The starting design is a 70-residue minibinder set against a GatB/YqeY domain-containing protein from Gemmataceae. All structures here are computed, and any effect on binding is a prediction, not a measurement.

Target sequence: MSLHDELKNRVTAAVKGGDTLTRDALRTVLGEAQAEAVRRKTEATDEVVLAVVKKTVAGLKETIPLAKQAGRDTTQQEAELALLELLLPKSWDQETIAAALAPHRDELRAAKNDGQAMGVAMKILKSKGAVTNPEDVKVAVAATRSEHP

Starting binder sequence: EESLAEKLERLLERGDVSASELWKEIIKEEEKSGGSSSKEIKKTLKQLLKNPKLPNSQRWKLWQIYRIFQ

Co-folded model of the target and the binder:
């Protein structure tokens, strides 16, 4: 099932459940994804849909603080941001990161300090296409380096 | 004196304008009028969003601004 079809199904469920936030946010994403597909002369593929979601999330992250500084109510936009962030590839959890780092344990242990180890780990994870946050990587690196052979 | 519409069009023509830059000009206009121009500002943003010459990336950015301005 495509992401486009999944989001269409979620809109239908949101309509039935009276979830107007989800309905409106996902309808907007689907409409913009269709428009983008037309401009690219392609289908609304998972890539197109995710690109629209990423742009929307980035826009919300940039504009919500501006609206707050201007004293505007951002409750709806914050809820939209939270909803849309769930559609993006999730950050790898510590266990997944550690599993990916395990084949490189000797290299990570050879690092002179935690900072160098983090640099090595980030390079490895980037090469594997990982979406990570530094706090989880730090924990996973420490766990990997402390593991006995 | 340059109108808000003219200021925003000039900024959008740069191609690399940020949402923050657009927002600052909009808020500056609203504050200058003490809030009395908010309805006029909304109309201006709607008109700019309808401009067929506006590149899609800039239209998207302006749309995000419009959503939080309301």
């Amino acid at each position: 099932m495509s992401l486009h079809d999944e989001l269409k199904n979620r809109v239908t469920a949101a309509v039935k459940g009276g979830d107007t936030l989800t309905r409106d946010a996902l309808r907007t994403v689907l409409g913009e994804a269709q428009a983008e597909a037309v401009r690219r002369k392609t289908e609304a593929t998972d890539e197109v849909v995710l690109a629209v979601v990423k742009k929307t999330v980035a826009g919300l992250k940039e504009t919500i603080p501006l609206a707050k500084q201007a004293g505007r109510d951002t409750t709806q936009q914050e809820a939209e941001l939270a909803l849309l962030e769930l559609l993006l590839p999730k950050s790898w959890d510590q266990e997944t990161i550690a599993a990916a780092l395990a084949p490189h344990r000797d290299e990570l242990r050879a690092a002179k300090n935690d900072g160098q180890a983090m640099g090595v780990a980030m390079k490895i994870l980037k090469s594997k296409g990982a979406v990570t946050n530094p706090e989880d990587v730090k924990v996973a690196v420490a766990a990997t380096r402390s593991e006995h052979p | 004196e340059e109108s808000l519409a003219e200021k925003l069009e000039r900024l959008l023509e740069r191609g690399d304008v940020s949402a923050s830059e657009l927002w600052k000009e909009i808020i500056k206009e609203e504050e200058k009028s003490g809030g009395s121009s908010s309805k006029e500002i909304k109309k201006t943003l709607k008109q700019l969003l309808k401009n067929p010459k506006l590149p899609n990336s800039q239209r998207w950015k302006l749309w995000q601004i419009y959503r939080i301005f309301q």

The binder meets a largely helical surface with its second and fourth helices. From helix 2, A19 lies against target E62 and hydrogen-bonds to it through the backbone, W23 rests on target L66, A70 and R72, and E30 forms a salt bridge with that arginine. From helix 4, N56 meets target R39, W60 covers target E32, K55 and T56, and R67 pairs with target E80. Binder I68 nestles against target T63, A67 and Q77, and F69 against R72. This design is the current lead at the outset, and substitutions always refer to the binder.

What does I27->L/W63->Y do to the current lead?

Result: The modelled interaction gets weaker. Binder I27, in helix 2, only grazes target A70 and R72, and W63, in helix 4, only grazes target T28. The candidate cannot be placed reliably, and such faint original contacts do not explain why.

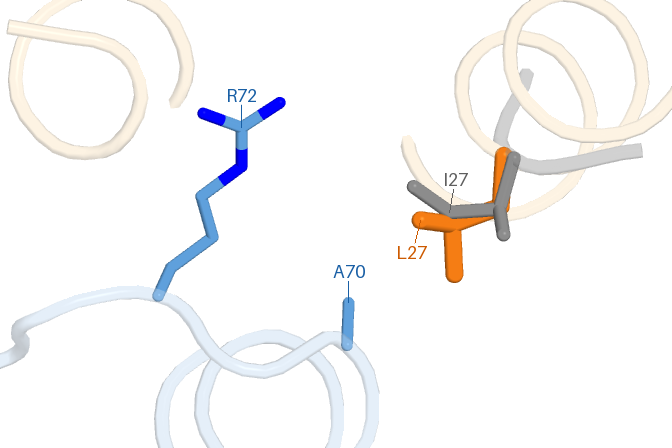
I27->L beside target A70 and R72, with the old side chain in gray, the new one in orange and target residues in blue. The close-ups each come from a single predicted structure, whose polar contacts are dashed; some don't hold up in repeat predictions, and the text doesn't count them.

How does S20->A/L49->I/Q64->R compare?

Result: It weakens the modelled interaction. Binder S20 brushes target L66, Q64 brushes target T56 and L60, and L49, in helix 3, has no lasting contact. With no dependable pose for the candidate, the cause stays open.

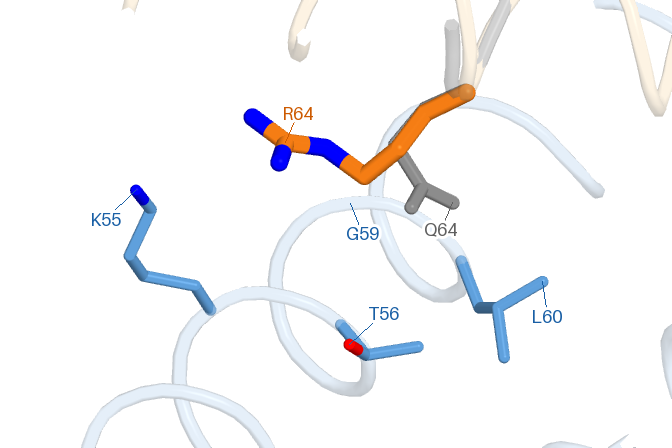
Q64->R near target K55, T56, G59 and L60, with the candidate overlaid on the earlier design's pose.

What happens with E30->Q/I68->L?

Result: The modelled interaction weakens, and the binder's placement becomes uncertain. Glutamine lacks the charge that pairs E30 with target R72. Leucine is as hydrophobic as I68 but branches differently, so it may fit less well against target T63, A67 and Q77.

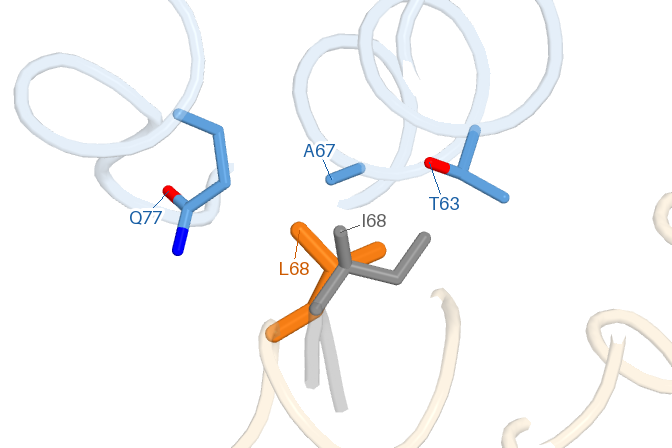
I68->L with target T63, A67 and Q77.

What is the effect of E30->G/F69->L?

Result: A weaker modelled interaction, with no clear pose. Both original residues engage target R72: E30 by charge, and F69 by packing and a backbone hydrogen bond. Glycine removes the acid and tends to loosen a helix, while leucine has no flat ring to offer the arginine. Either could matter.

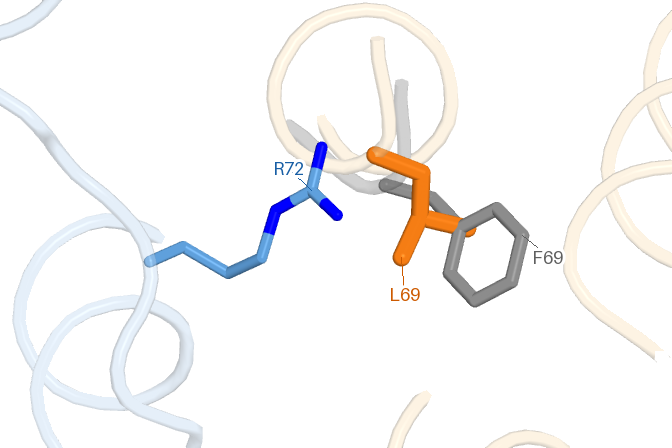
F69->L next to target R72.

How does A19->M/F69->K fare?

Result: The modelled interaction is weaker here. Methionine adds bulk where binder A19 meets target E62, and lysine puts a positive charge where F69 lies against target R72. Repulsion is a plausible cause, though the pose is too uncertain to show it.

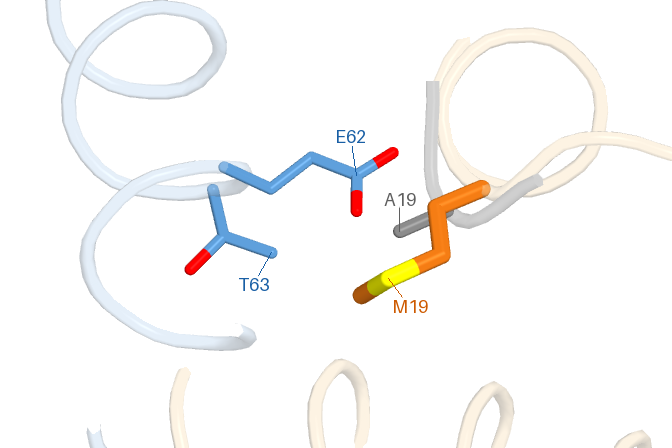
A19->M with target E62 and T63.

What follows from R67->E/I68->H?

Result: This pair makes the modelled interaction weaker and leaves the placement unresolved. Binder R67 pairs with target E80, so glutamate would turn attraction into repulsion. Histidine brings a polar ring to the patch that I68 covers with hydrocarbon.

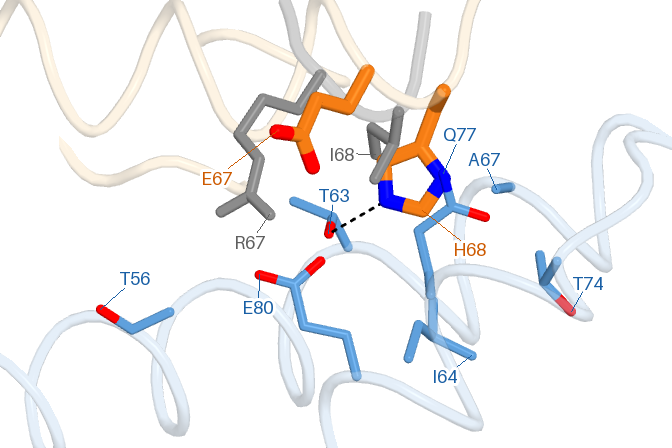
R67->E/I68->H among target T56, T63, A67, Q77 and E80.

And R67->K/F69->M?

Result: The modelled interaction gets weaker, with no trustworthy pose. Lysine keeps the positive charge facing target E80, though with shorter reach, and methionine stays hydrophobic but gives up the ring beside target R72. Preserving general chemical character is not enough in this pair.

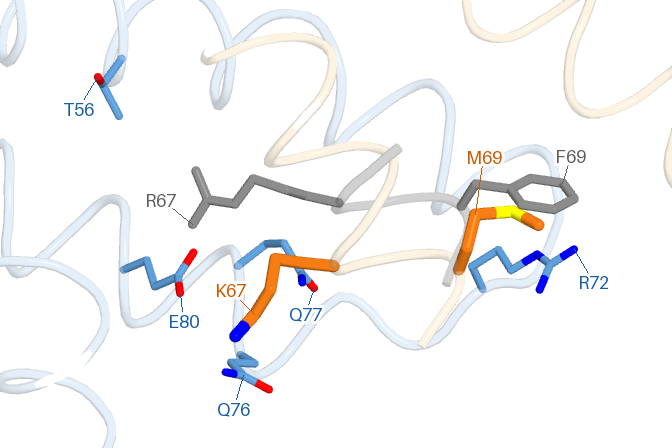
R67->K/F69->M near target R72, Q76, Q77 and E80.

What does N56->Q/I68->E/F69->E change?

Result: It gives a weaker modelled interaction and no settled placement. Glutamine lengthens the side chain at target R39, while glutamates replace the hydrophobic I68 and F69. An acid might seem a natural partner for target R72, but the lost nonpolar surface may outweigh any attraction.

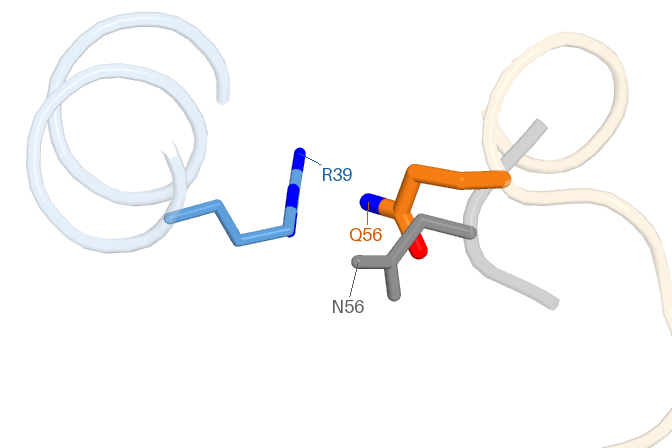
N56->Q beside target R39, with the candidate superimposed on the earlier design's pose.

How does the binder respond to S18->R/S20->F/W23->V?

Result: The modelled interaction weakens and the pose is in doubt. Binder S18, in a loop, and S20 skim target E62 and L66 respectively, and both become much bulkier. Valine can reproduce neither the broad contact of W23 nor its hydrogen bond to the backbone of target L66, which may be the larger cost.

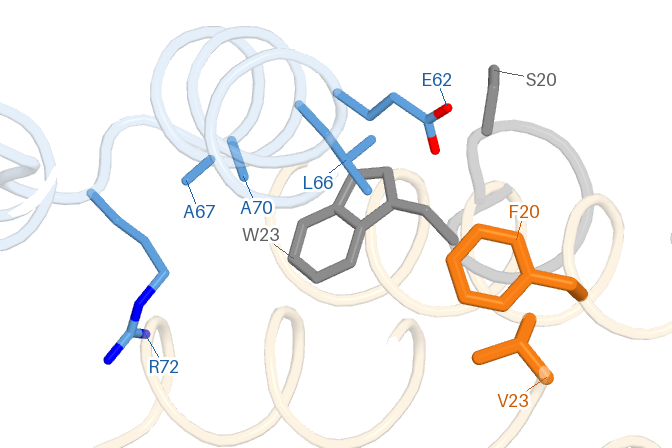
S20->F/W23->V with target E62, L66, A67, A70 and R72.

What about W23->L/W63->D/F69->Q?

Result: The modelled interaction comes out weaker. Binder W23 and F69 both lay rings against target R72, and both rings go, while aspartate replaces W63 near target T28. Lost aromatic packing is a reasonable guess, but no reliable pose supports it.

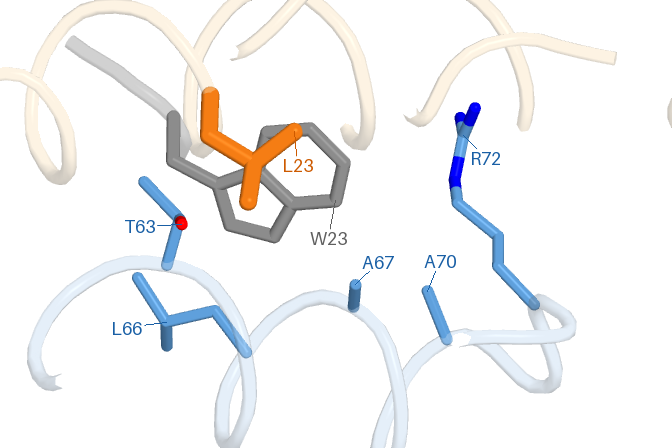
W23->L with target T63, L66, A67, A70 and R72.

Where does E30->S/I68->V leave the design?

Result: With a weaker modelled interaction and an ill-defined pose. Serine cannot form the salt bridge to target R72. Valine keeps the branching of I68 but is a carbon smaller, and may fall short of target T63, A67 and Q77.

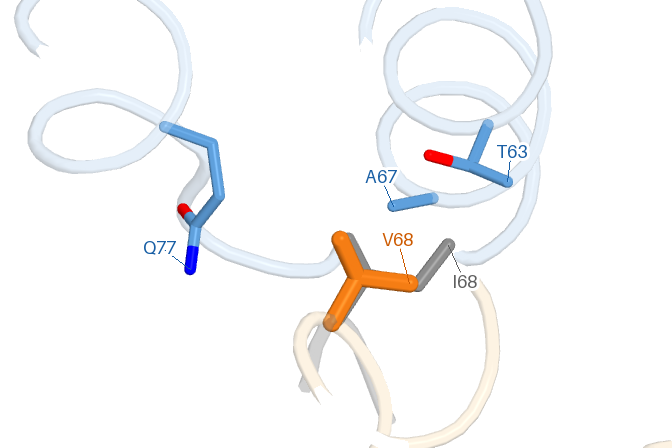
I68->V facing target T63, A67 and Q77.

What comes of E30->R/F69->Q?

Result: The modelled interaction gets weaker, and no pose is convincing. Target R72 would face a like charge in place of its partner E30, and an amide in place of the F69 ring. Both changes plausibly hurt.

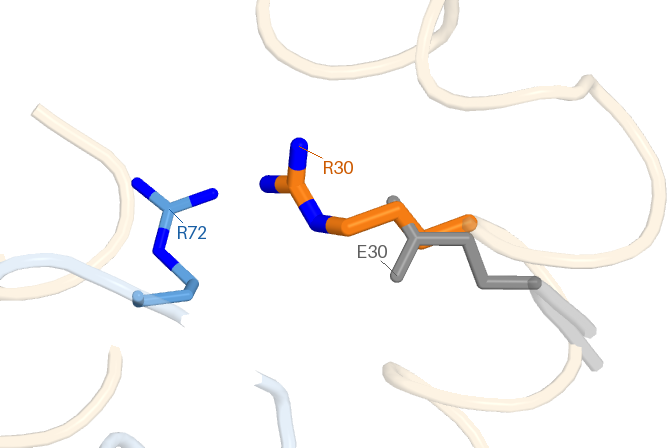
E30->R beside target R72.

How does A19->M/K39->P/N56->Y compare?

Result: The modelled interaction gets stronger, and this candidate becomes the current lead. Binder Y56 keeps the contact that N56 makes with target R39 and adds a hydrogen bond, as suits a ring tipped with a hydroxyl. M19 still lies against target E62, without the backbone hydrogen bond. Binder position 39, in helix 3, has no lasting target contact before or after.

The tyrosine offers the most visible explanation, but nothing isolates it. Since A19->M also appears in a weaker candidate with F69->K, suspicion there shifts toward the lysine.

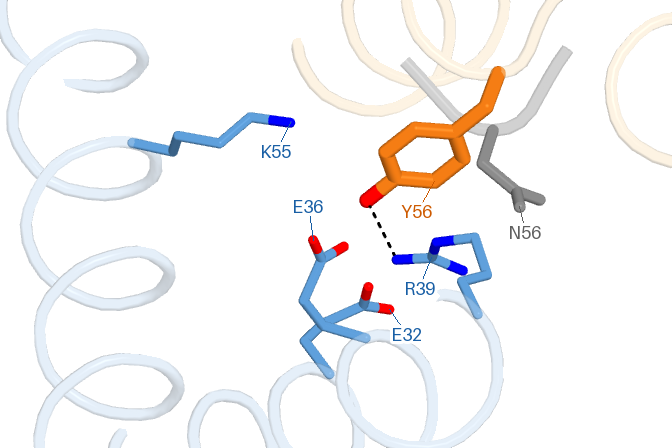
N56->Y among target E32, E36, R39 and K55.

What does W60->A/Q64->R do to the current lead?

Result: The modelled interaction gets much stronger, making this the current lead. Binder W60 rests on target E32 and K55, whereas A60 touches only E32. Q64 lies against target G59, whereas R64 runs along target T56 and forms salt bridges with target E32 and E80, acids well suited to its long, positive side chain.

The pose shifts too. Binder M19 leaves target E62 for G59 and L60, and S20 gains a hydrogen bond to E62. Binder W23 loses its contact with target A70 and its hydrogen bond to the L66 backbone. Because Q64->R is also part of an earlier, weaker candidate that retains W60, removing the tryptophan may give the arginine room. Other differences between those candidates keep this an inference.

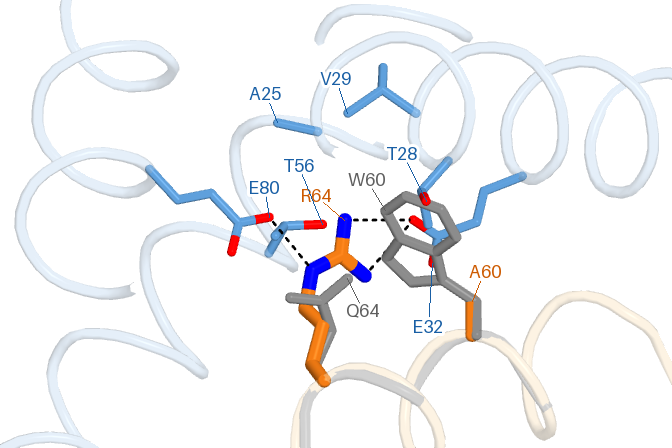
W60->A/Q64->R near target T28, E32, T56 and E80, with the earlier binder overlaid on the candidate's pose.

What happens with S20->A/K61->M/R67->K?

Result: A stronger modelled interaction, so all three substitutions pass into the current lead. Binder A20 gives up the serine's hydrogen bond to target E62 but stays against it and keeps a backbone hydrogen bond to target T63. R67, which by now bonds to target Q76, becomes a lysine that just brushes target Q77. Position 61, in helix 4, remains without a stable contact, and binder M19 trades target L60 for T63.

These contacts do not readily explain the gain, though alanine's preference for helices may help. S20->A and R67->K each occur in weaker candidates earlier, so their value cannot be judged apart from their context.

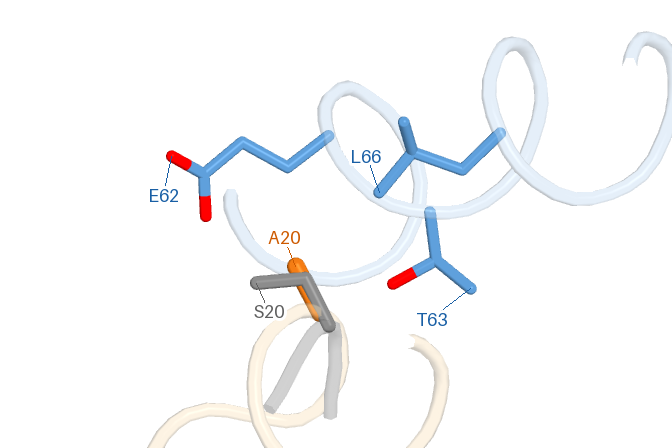
S20->A with target E62, T63 and L66.

What is the effect of K24->I/K67->S/F69->E?

Result: The modelled interaction gets much weaker, the pose becomes unreliable, and the current lead stands. Binder K24, in helix 2, lies along target L66, which the shorter, branched isoleucine may not reach. K67 has little contact to lose. Glutamate again removes the F69 ring from target R72, a likely contributor, though not an isolated one.

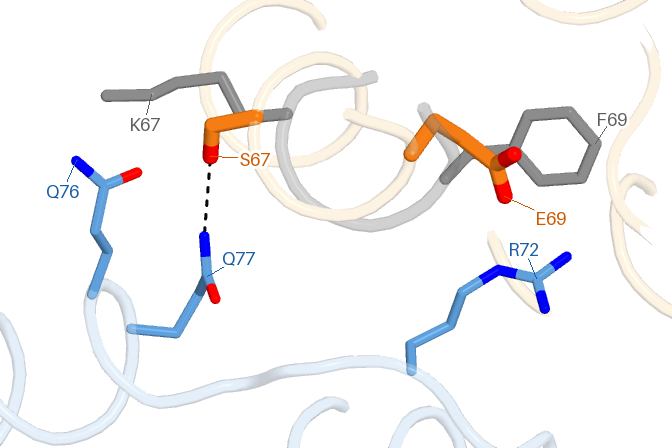
K67->S/F69->E near target R72, Q76 and Q77.

The best design overall carries A19->M/S20->A/K39->P/N56->Y/W60->A/K61->M/Q64->R/R67->K. Its modelled interaction is much stronger than the starting design's, and its interface is predicted with confidence.

Final binder sequence: EESLAEKLERLLERGDVSMAELWKEIIKEEEKSGGSSSPEIKKTLKQLLKNPKLPYSQRAMLWRIYKIFQ

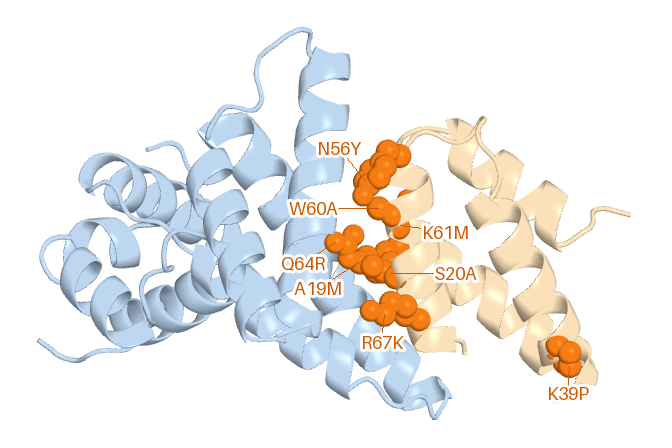
The whole final complex, with the target in pale blue, the binder in pale orange and side chains that differ from the start as orange spheres.

On helix 4, the predictions favor a long positive side chain at binder position 64, reaching target E32 and E80, together with a small residue at 60. Tyrosine suits position 56, where it ends up against target G31 and E32. On helix 2, they favor methionine at 19 against target G59 and T63, and a small residue at 20, whose backbone bonds to T63. The hydrocarbon portions of binder W23, K24 and I27 cover the target's nonpolar L66, A67 and A70.

Around target R72, the predictions favor an acid at binder position 30, aromatic rings at 23 and 69, and isoleucine at 68. Every candidate that alters one of these has a weaker modelled interaction, although each also carries other substitutions. The changes to avoid, on this evidence, are removing or reversing the charge at 30, losing either ring, and reshaping or adding polarity to 68.